The target is dihydrofolate reductase type 5, a bacterial enzyme, and the binder is a 67-residue miniprotein.

Target sequence: MKVSLMAAKAKNGVIGCGPHIPWSAKGEQLLFKALTYNQWLLVGRKTFESMGALPNRKYAVVTRSAWTADNDNVIVFPSIEEAMYGLAELTDHVIVSGGGEIYRETLPMASTLHISTIDIEPEGDVFFPNIPNTFEVVFEQHFSSNINYCYQIWQKG

Starting binder sequence: DEEEVEKFMYELIDKYEEELETGDLDVTFEKILKEVDEFKEKNKGIDPFAFEPALPKIVYYLEKKYQ

Predicted complex (target, then binder):
Amino acid sequence: MKVSLMAAKAKNGVIGCGPHIPWSAKGEQLLFKALTYNQWLLVGRKTFESMGALPNRKYAVVTRSAWTADNDNVIVFPSIEEAMYGLAELTDHVIVSGGGEIYRETLPMASTLHISTIDIEPEGDVFFPNIPNTFEVVFEQHFSSNINYCYQIWQKG
Amino acid sequence: DEEEVEKFMYELIDKYEEELETGDLDVTFEKILKEVDEFKEKNKGIDPFAFEPALPKIVYYLEKKYQ
């Protein structure tokens, strides 16, 4: 199973401030929709509750609590390890969609990163982990919007 | 290859031109993505990861033209 991470982060590495994303870059959501259509997403419960379920995506939600989703397109797992074992029987590709703890634990497993860097330096307490030097940028696209952002694909060498 | 995927995607965008000009970009783009997915299913000889760099390029095109 291929593991990809997908994240939007600020220039200072911030991805959240408590339960909130401290920006809204117009058009960045289209990238998320394009790259996740008919894909499996691995996500923590808090992030899933914040983003909501989109149609035509499948979700592996990680939580240790007794929690259920109302959606047929959601499977709940008690840990990242159990989610990865379960997903390996369901798909050849999983896209890790957050939050910070999930990114940190799955980054060593990833071969591809989809990173949008938002041209802002907000205050925040949730960070995207440092990208190891084993990754290199293989694609870059600059977007001009209400807040400029740069989308990159990183591949593990 | 990536060039064949890009050609298909731009032809598909041309098919939806009127809806892109008059409608909701997000709603119309979801329809476009459905057809891209159907193309993938009909053309399994193409590496499914060839779509990853093509999709951001068409998002850039759509945002510049219709946003």

No measured binding data enter this document: every structure and every effect described here is computed.

What happens if phenylalanine 29 to alanine is combined with glutamate 52 to lysine? In the starting template, Phe29 on the binder's second helix rests against the target's Leu30 and Ala34. Glu52, on the third helix, forms a salt bridge with the target's Lys2 and touches its His114.

Prediction: affinity is much lower, and the template stays. The model cannot place this variant reliably, so its new contacts cannot be read. A likely reason is that Ala29 offers less hydrophobic surface while Lys52 brings a positive charge towards the target's Lys2; the pair is not separated.

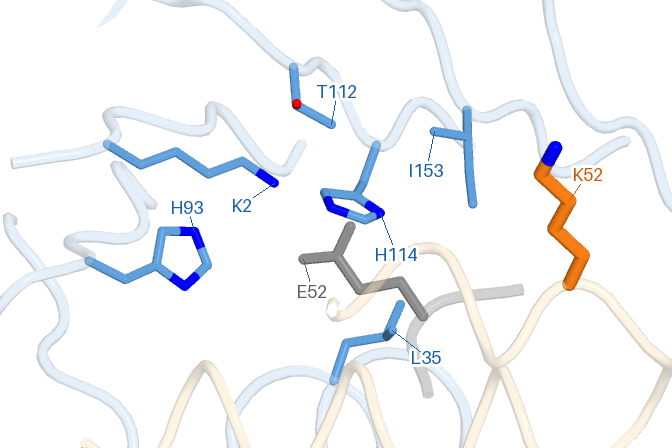
Glutamate 52 to lysine, laid onto the earlier pose, near target Lys2, Leu35, His93, Thr112, His114 and Ile153; old side chain gray, new one orange, target residues blue. Throughout, dashed lines are the polar contacts of just the one model drawn; the discussion ignores those that don't recur across predictions.

What if two leucines become charged, with leucine 33 to lysine and leucine 55 to arginine? Leu33, on helix 2, sits against the target's Lys33, Ala34 and Tyr37. Leu55, on helix 3, meets the target's Ala34 and Leu35.

Prediction: the double variant ranks far lower than the unchanged template. Again the modelled placement is too uncertain to list new contacts. Positive charges probably suit this patch poorly, since it is partly greasy and already contains a target lysine.

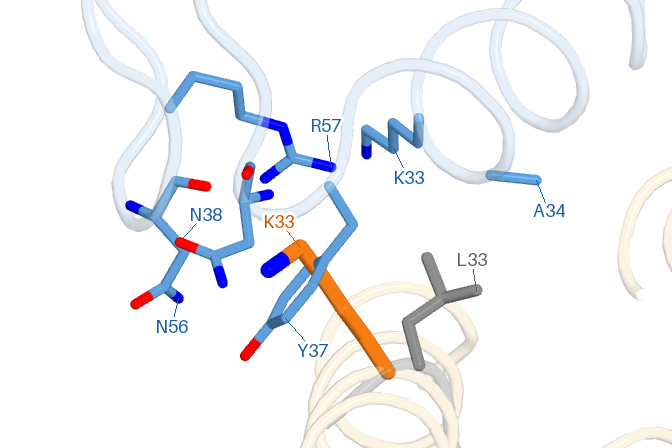
Leucine 33 to lysine, laid onto the earlier pose, with target Lys33, Ala34, Tyr37, Asn38, Asn56 and Arg57.

Can a milder pair, leucine 33 to threonine and glutamate 63 to glutamine, do the same job? Leu33 has the contacts just described. Glu63, near the end of helix 3, lies against the target's Gly27 and Phe143 and hydrogen-bonds to Tyr149.

Prediction: this variant is far less likely to bind, by the model, so the template is kept. Thr33 still reaches Ala34 and Tyr37 but loses the target's Lys33; Gln63 keeps Phe143 and the Tyr149 hydrogen bond but loses Gly27. Threonine's smaller, more polar side chain may fill the site less well, though the listed losses look modest for so large a drop.

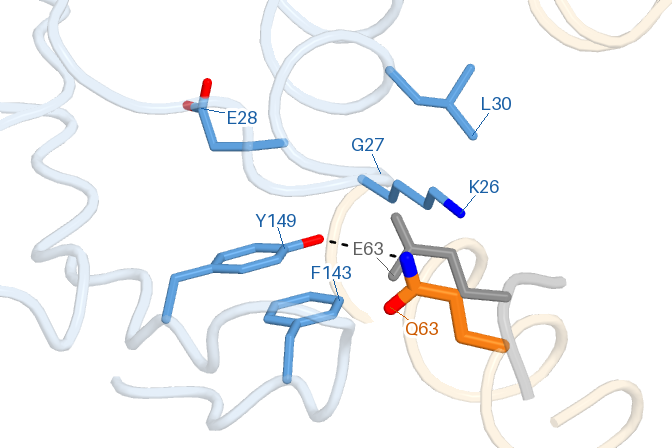
Glutamate 63 to glutamine, with target Lys26, Gly27, Glu28, Leu30, Phe143 and Tyr149.

How does the template respond to two new acids, lysine 34 to glutamate and tyrosine 60 to glutamate? Lys34, on helix 2, only grazes the target's Tyr37. Tyr60, on helix 3, lies across the target's strand residues Gln141, His142 and Phe143.

Prediction: the substitutions are expected to reduce affinity, and neither is carried forward. Glu34 still only grazes Tyr37. Glu60 hydrogen-bonds to Gln141 and touches Phe143, but contact with His142 is gone. Losing the broad aromatic ring may cost more than the new hydrogen bond returns.

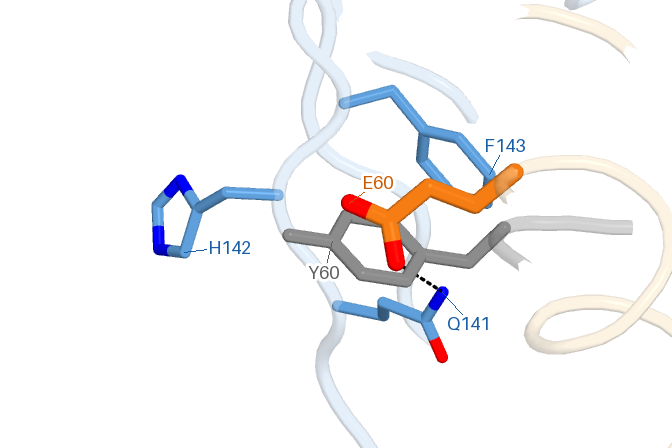
Tyrosine 60 to glutamate, with target Gln141, His142 and Phe143.

What follows from leucine 33 to isoleucine together with aspartate 37 to glycine? Leu33 still faces the target's Lys33, Ala34 and Tyr37. Asp37, further along helix 2, touches the target's Tyr37 and Asn38 and hydrogen-bonds to Asn38.

Prediction: affinity falls steeply, and the template is unchanged. The model gives no dependable placement from which to read contacts. Isoleucine is close to leucine in size and greasiness, while glycine has no side chain to replace aspartate's hydrogen bond; that loss may matter, but the round cannot assign blame.

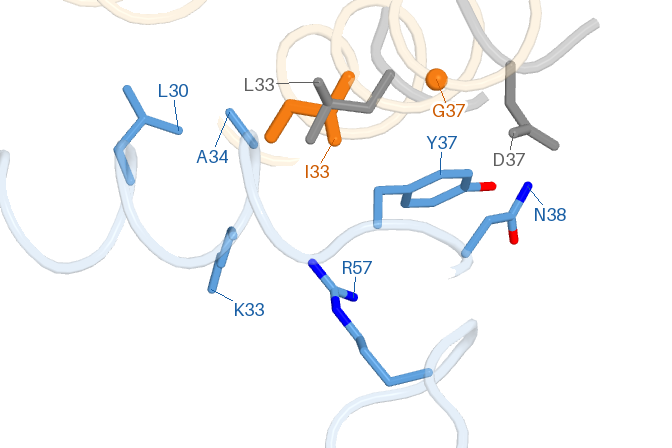
Leucine 33 to isoleucine and aspartate 37 to glycine, with target Leu30, Lys33, Ala34, Tyr37, Asn38 and Arg57.

Could glutamate 52 to histidine and tyrosine 60 to threonine be accepted on helix 3? Glu52 pairs with the target's Lys2 and touches His114, while Tyr60 covers Gln141, His142 and Phe143.

Prediction: the variant ranks far lower, leaving the template in place. His52 keeps His114 but not the salt bridge with Lys2. Thr60 hydrogen-bonds to Gln141 and touches Phe143, without His142. Losing a charge pair and an aromatic ring together is a plausible cause.

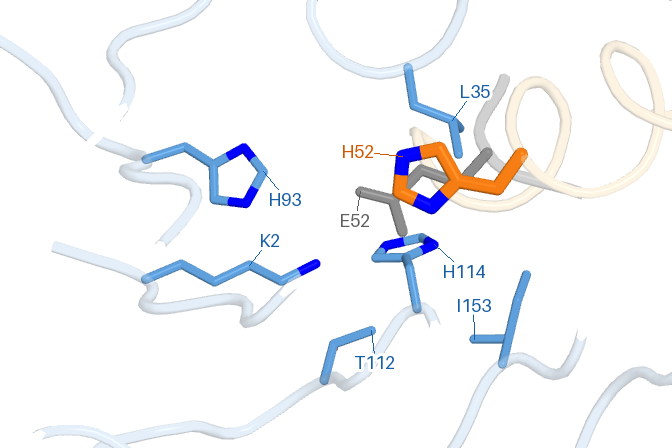
Glutamate 52 to histidine, with target Lys2, Leu35, His93, Thr112, His114 and Ile153.

What do glutamate 63 to alanine and glutamine 67 to asparagine do at the binder's far end? Glu63 contacts the target's Gly27 and Phe143 and hydrogen-bonds to Tyr149. Gln67, in the terminal loop, rests on the target's Lys26.

Prediction: affinity is about the same, so the template is retained. Ala63 has only a marginal contact with Phe143, while the Asn67 side chain hydrogen-bonds to the backbone of Lys26. That new polar contact may offset part of what Ala63 gives up.

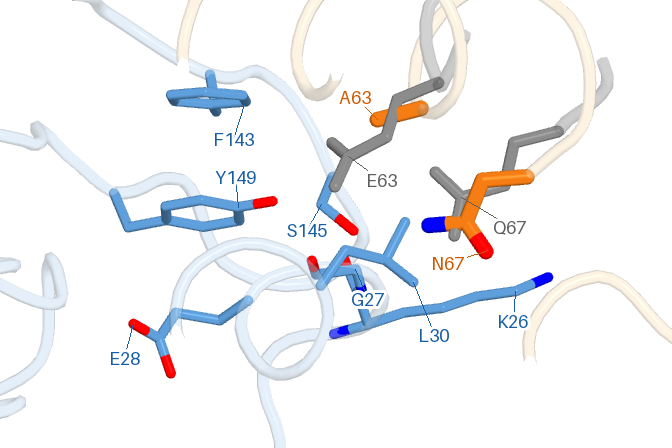
Glutamate 63 to alanine and glutamine 67 to asparagine, with target Lys26, Gly27, Glu28, Leu30, Phe143, Ser145 and Tyr149.

What if aspartate 37 to leucine is joined by glutamate 52 to aspartate? Asp37 hydrogen-bonds to the target's Asn38 and touches Tyr37. Glu52 pairs with the target's Lys2 and meets His114.

Prediction: this pair is expected to reduce affinity severely; the template stands. No trustworthy set of new contacts emerges. Leu37 cannot make a side-chain hydrogen bond, and Asp52, though still negative, is shorter than glutamate; either change could contribute.

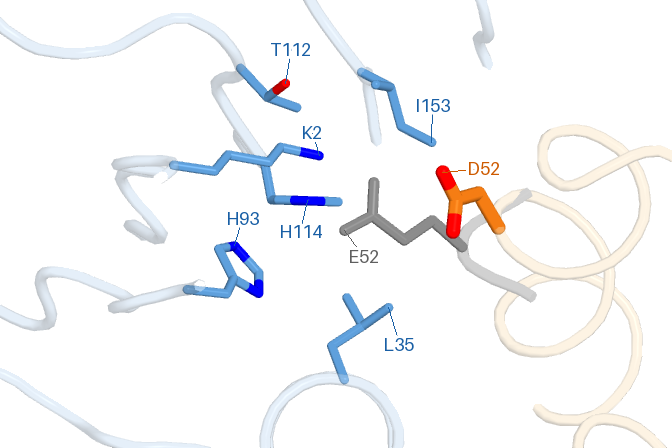
Glutamate 52 to aspartate, with target Lys2, Leu35, His93, Thr112, His114 and Ile153.

Does leucine 33 to threonine fare differently beside proline 53 to asparagine? Leu33 touches the target's Lys33, Ala34 and Tyr37; Pro53, on helix 3, sits against the target's Phe139.

Prediction: predicted affinity is lower, though the drop is smaller than when Thr33 accompanies Gln63. The template does not change. Thr33 again keeps Ala34 and Tyr37 but not Lys33, and Asn53 still touches Phe139. Polar side chains in place of greasy ones may weaken both contacts.

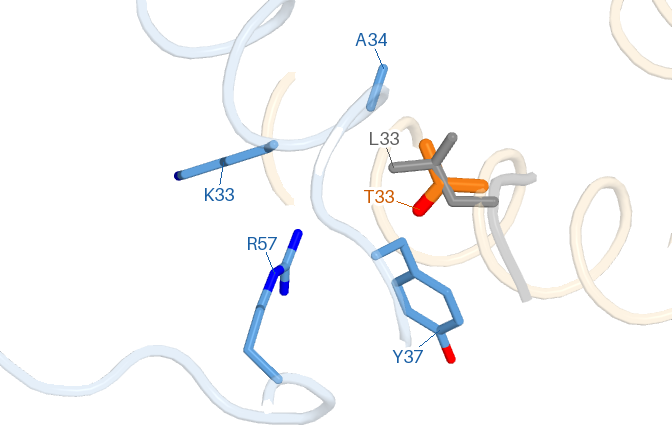
Leucine 33 to threonine, with target Lys33, Ala34, Tyr37 and Arg57.

How does phenylalanine 29 to threonine behave with lysine 64 to aspartate? Phe29 spans the target's Leu30 and Ala34, while Lys64, on helix 3, comes only marginally near Ser144.

Prediction: the variant is less likely to bind, by the model, and is set aside. Thr29 retains Leu30 but loses Ala34; Asp64 has no lasting contact with the target. The smaller, more polar residue at 29 probably covers less of the greasy surface.

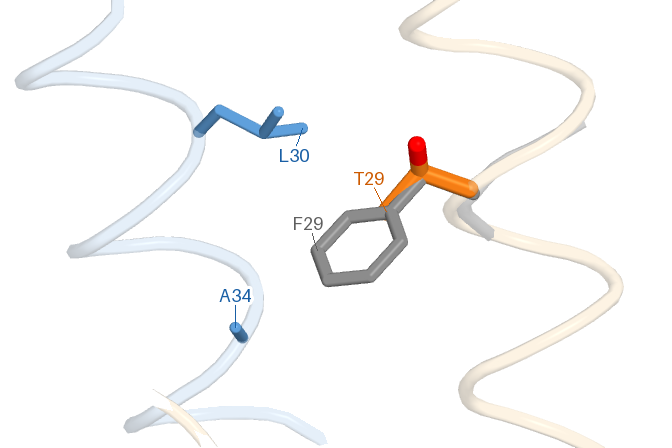
Phenylalanine 29 to threonine, with target Leu30 and Ala34.

What becomes of helix 3 with proline 56 to alanine and glutamate 63 to aspartate? Pro56 touches the target's Leu31, Phe139 and Tyr151. Glu63 has its contacts with Gly27 and Phe143 and its hydrogen bond to Tyr149.

Prediction: predicted affinity is higher, and both substitutions enter the template. Ala56 keeps Phe139 and Tyr151, and its backbone hydrogen-bonds to Gln141. Asp63 keeps Gly27 and hydrogen-bonds to Ser145 instead of Tyr149. These rearranged polar contacts may help, but the round does not show which substitution matters.

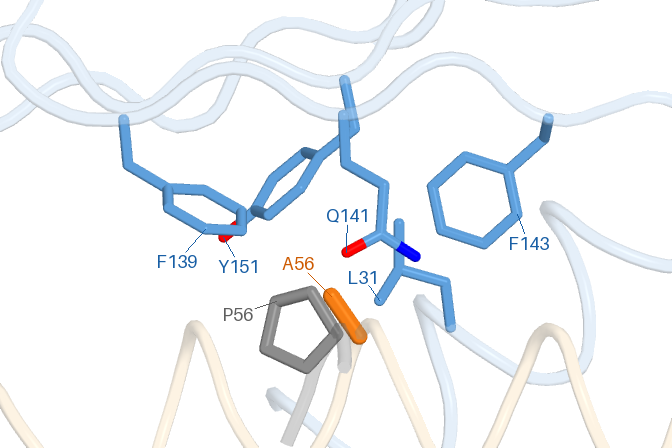
Proline 56 to alanine, with target Leu31, Phe139, Gln141, Phe143 and Tyr151.

With Ala56 and Asp63 in place, what do leucine 33 to glutamate and lysine 57 to tyrosine do? Leu33 still touches the target's Lys33, Ala34 and Tyr37. Lys57, on helix 3, has only a slight contact with Gln141.

Prediction: this variant ranks far lower, and the updated template remains. The binder is modelled in a different pose, with neither Glu33 nor Tyr57 holding a lasting target contact. A charged residue may fit poorly where leucine meets Ala34 and Tyr37, but the changed pose makes any local explanation tentative.

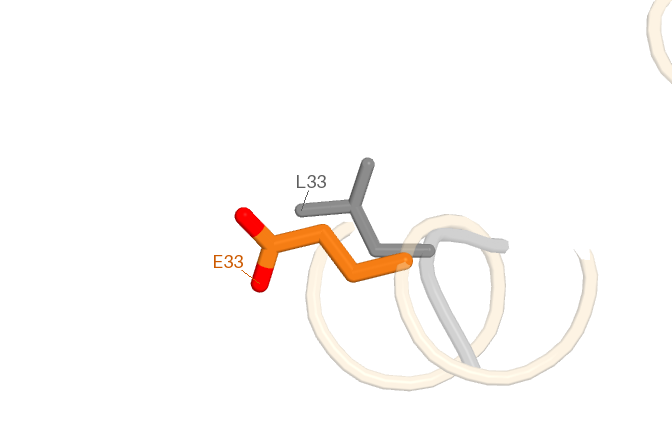
Leucine 33 to glutamate, with the old binder laid onto the new pose; no target residue is close enough to be drawn.

Would leucine 33 to valine and alanine 56 to serine preserve the interface? Leu33 has its usual three neighbors. Ala56 touches the target's Phe139 and Tyr151, with a backbone hydrogen bond to Gln141.

Prediction: affinity is lower, so neither is adopted. Val33 keeps Ala34 and Tyr37 but loses the target's Lys33. Ser56 retains both neighbors and a hydrogen bond to Gln141. Valine's smaller side chain may explain part of the decline, but Ser56 is not tested alone.

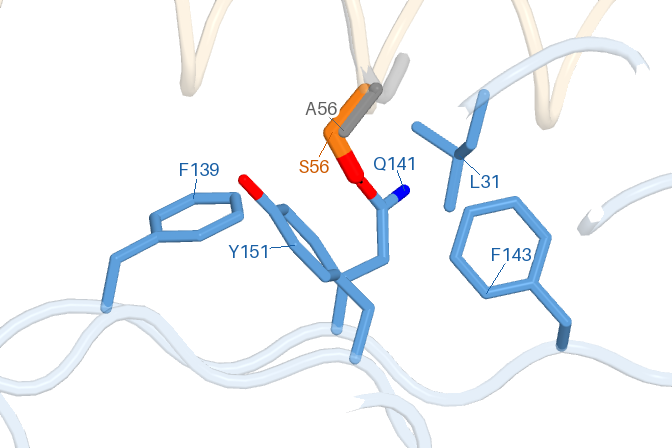
Alanine 56 to serine, with target Leu31, Phe139, Gln141, Phe143 and Tyr151.

What if alanine 56 to proline restores the original residue while aspartate 63 to methionine adds a new one? Ala56 contacts Phe139, Tyr151 and Gln141 of the target; Asp63 touches Gly27 and hydrogen-bonds to Ser145.

Prediction: the variant ranks level with the template, which is kept. Pro56 regains Leu31 alongside Phe139 and Tyr151, and Met63 holds Gly27 without the hydrogen bond. Extra greasy contact may balance the lost polar ones.

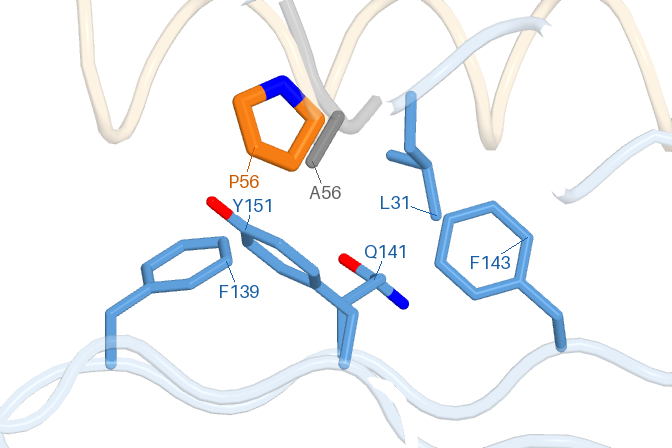
Alanine 56 to proline, with target Leu31, Phe139, Gln141, Phe143 and Tyr151.

How do proline 53 to isoleucine and leucine 55 to phenylalanine change helix 3? Pro53 now touches the target's Phe139 and Ile153, and Leu55 rests on Ala34.

Prediction: the pair is expected to enhance affinity, and both residues join the template. Ile53 keeps Phe139 but loses Ile153; Phe55 keeps Ala34. Elsewhere, the binder's Phe49 gains contact with Phe139. The larger greasy side chains may bury more surface, although the contact list alone does not account for the gain.

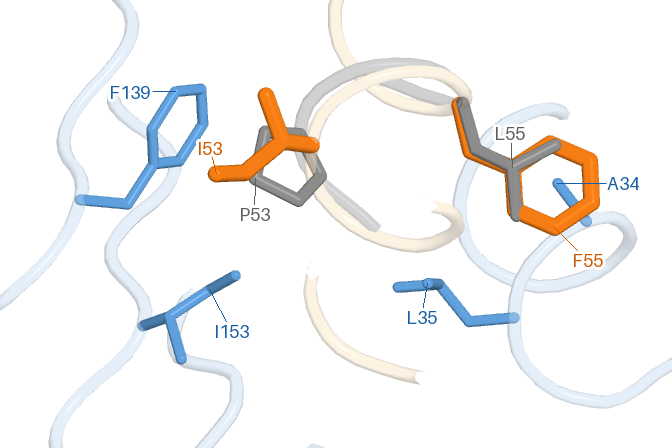
Leucine 55 to phenylalanine and proline 53 to isoleucine, with target Ala34, Leu35, Phe139 and Ile153.

What do proline 48 to aspartate and phenylalanine 49 to leucine do at the start of helix 3? Pro48 has no lasting target contact. Phe49 touches the target's Val138, Phe139 and Ile153.

Prediction: there is no clear change in affinity, and the template is retained. Asp48 forms a salt bridge with Lys2, while Leu49 keeps only Ile153. The added charge pair may compensate for the lost aromatic contacts.

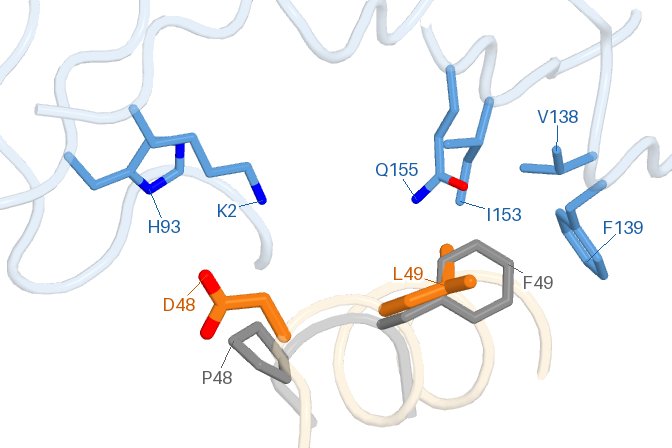
Phenylalanine 49 to leucine and proline 48 to aspartate, with target Lys2, His93, Val138, Phe139, Ile153 and Gln155.

The overall best design is therefore the template carrying Ile53, Phe55, Ala56 and Asp63, which ranks far higher than the starting binder in predicted affinity.

Final binder sequence: DEEEVEKFMYELIDKYEEELETGDLDVTFEKILKEVDEFKEKNKGIDPFAFEIAFAKIVYYLDKKYQ

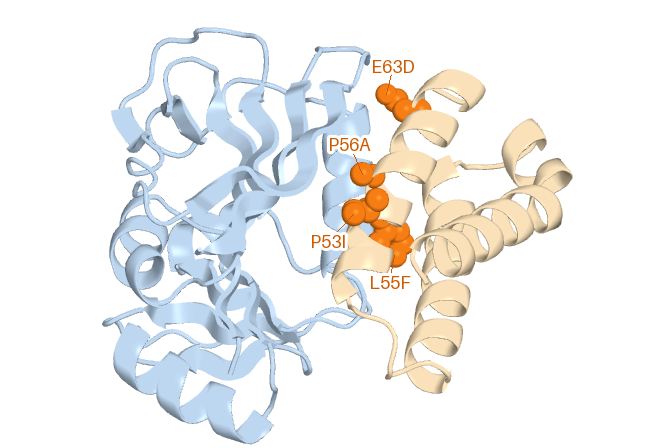
The whole final complex, target pale blue and binder pale orange, with side chains that differ from the start as orange spheres.

What, then, does this target want from a binder? The predictions favor a greasy stripe on helix 2. Leu33 fits against the target's Lys33, Ala34 and Tyr37, and every round replacing it, whether with lysine, threonine, isoleucine, glutamate or valine, ranks lower. Phe29 covers Leu30 and Ala34, and both rounds that shrink it also rank lower. Each of these substitutions has a partner, so the individual costs remain uncertain.

Polar side chains belong at particular places. Asp37 hydrogen-bonds to Asn38, and rounds with glycine or leucine there fall far. Glu52 is best left alone: lysine, histidine and aspartate all appear in much weaker variants. Asp26 and Glu30 form salt bridges with the target's Lys33 and Arg57, but are never tested.

On helix 3, the predictions favor aromatic Tyr60 over glutamate or threonine, and the pair Ile53 and Phe55 over proline and leucine. Position 56 accepts alanine or proline in well-ranked company. Position 63 is more forgiving still, with alanine and methionine each appearing in rounds that hold level. Phe49 can become leucine when Asp48 arrives with it. The main things to avoid are charge at position 33, small side chains at 29, and loss of the acids at 37 and 52, with the caution that paired substitutions leave each separate effect unproven.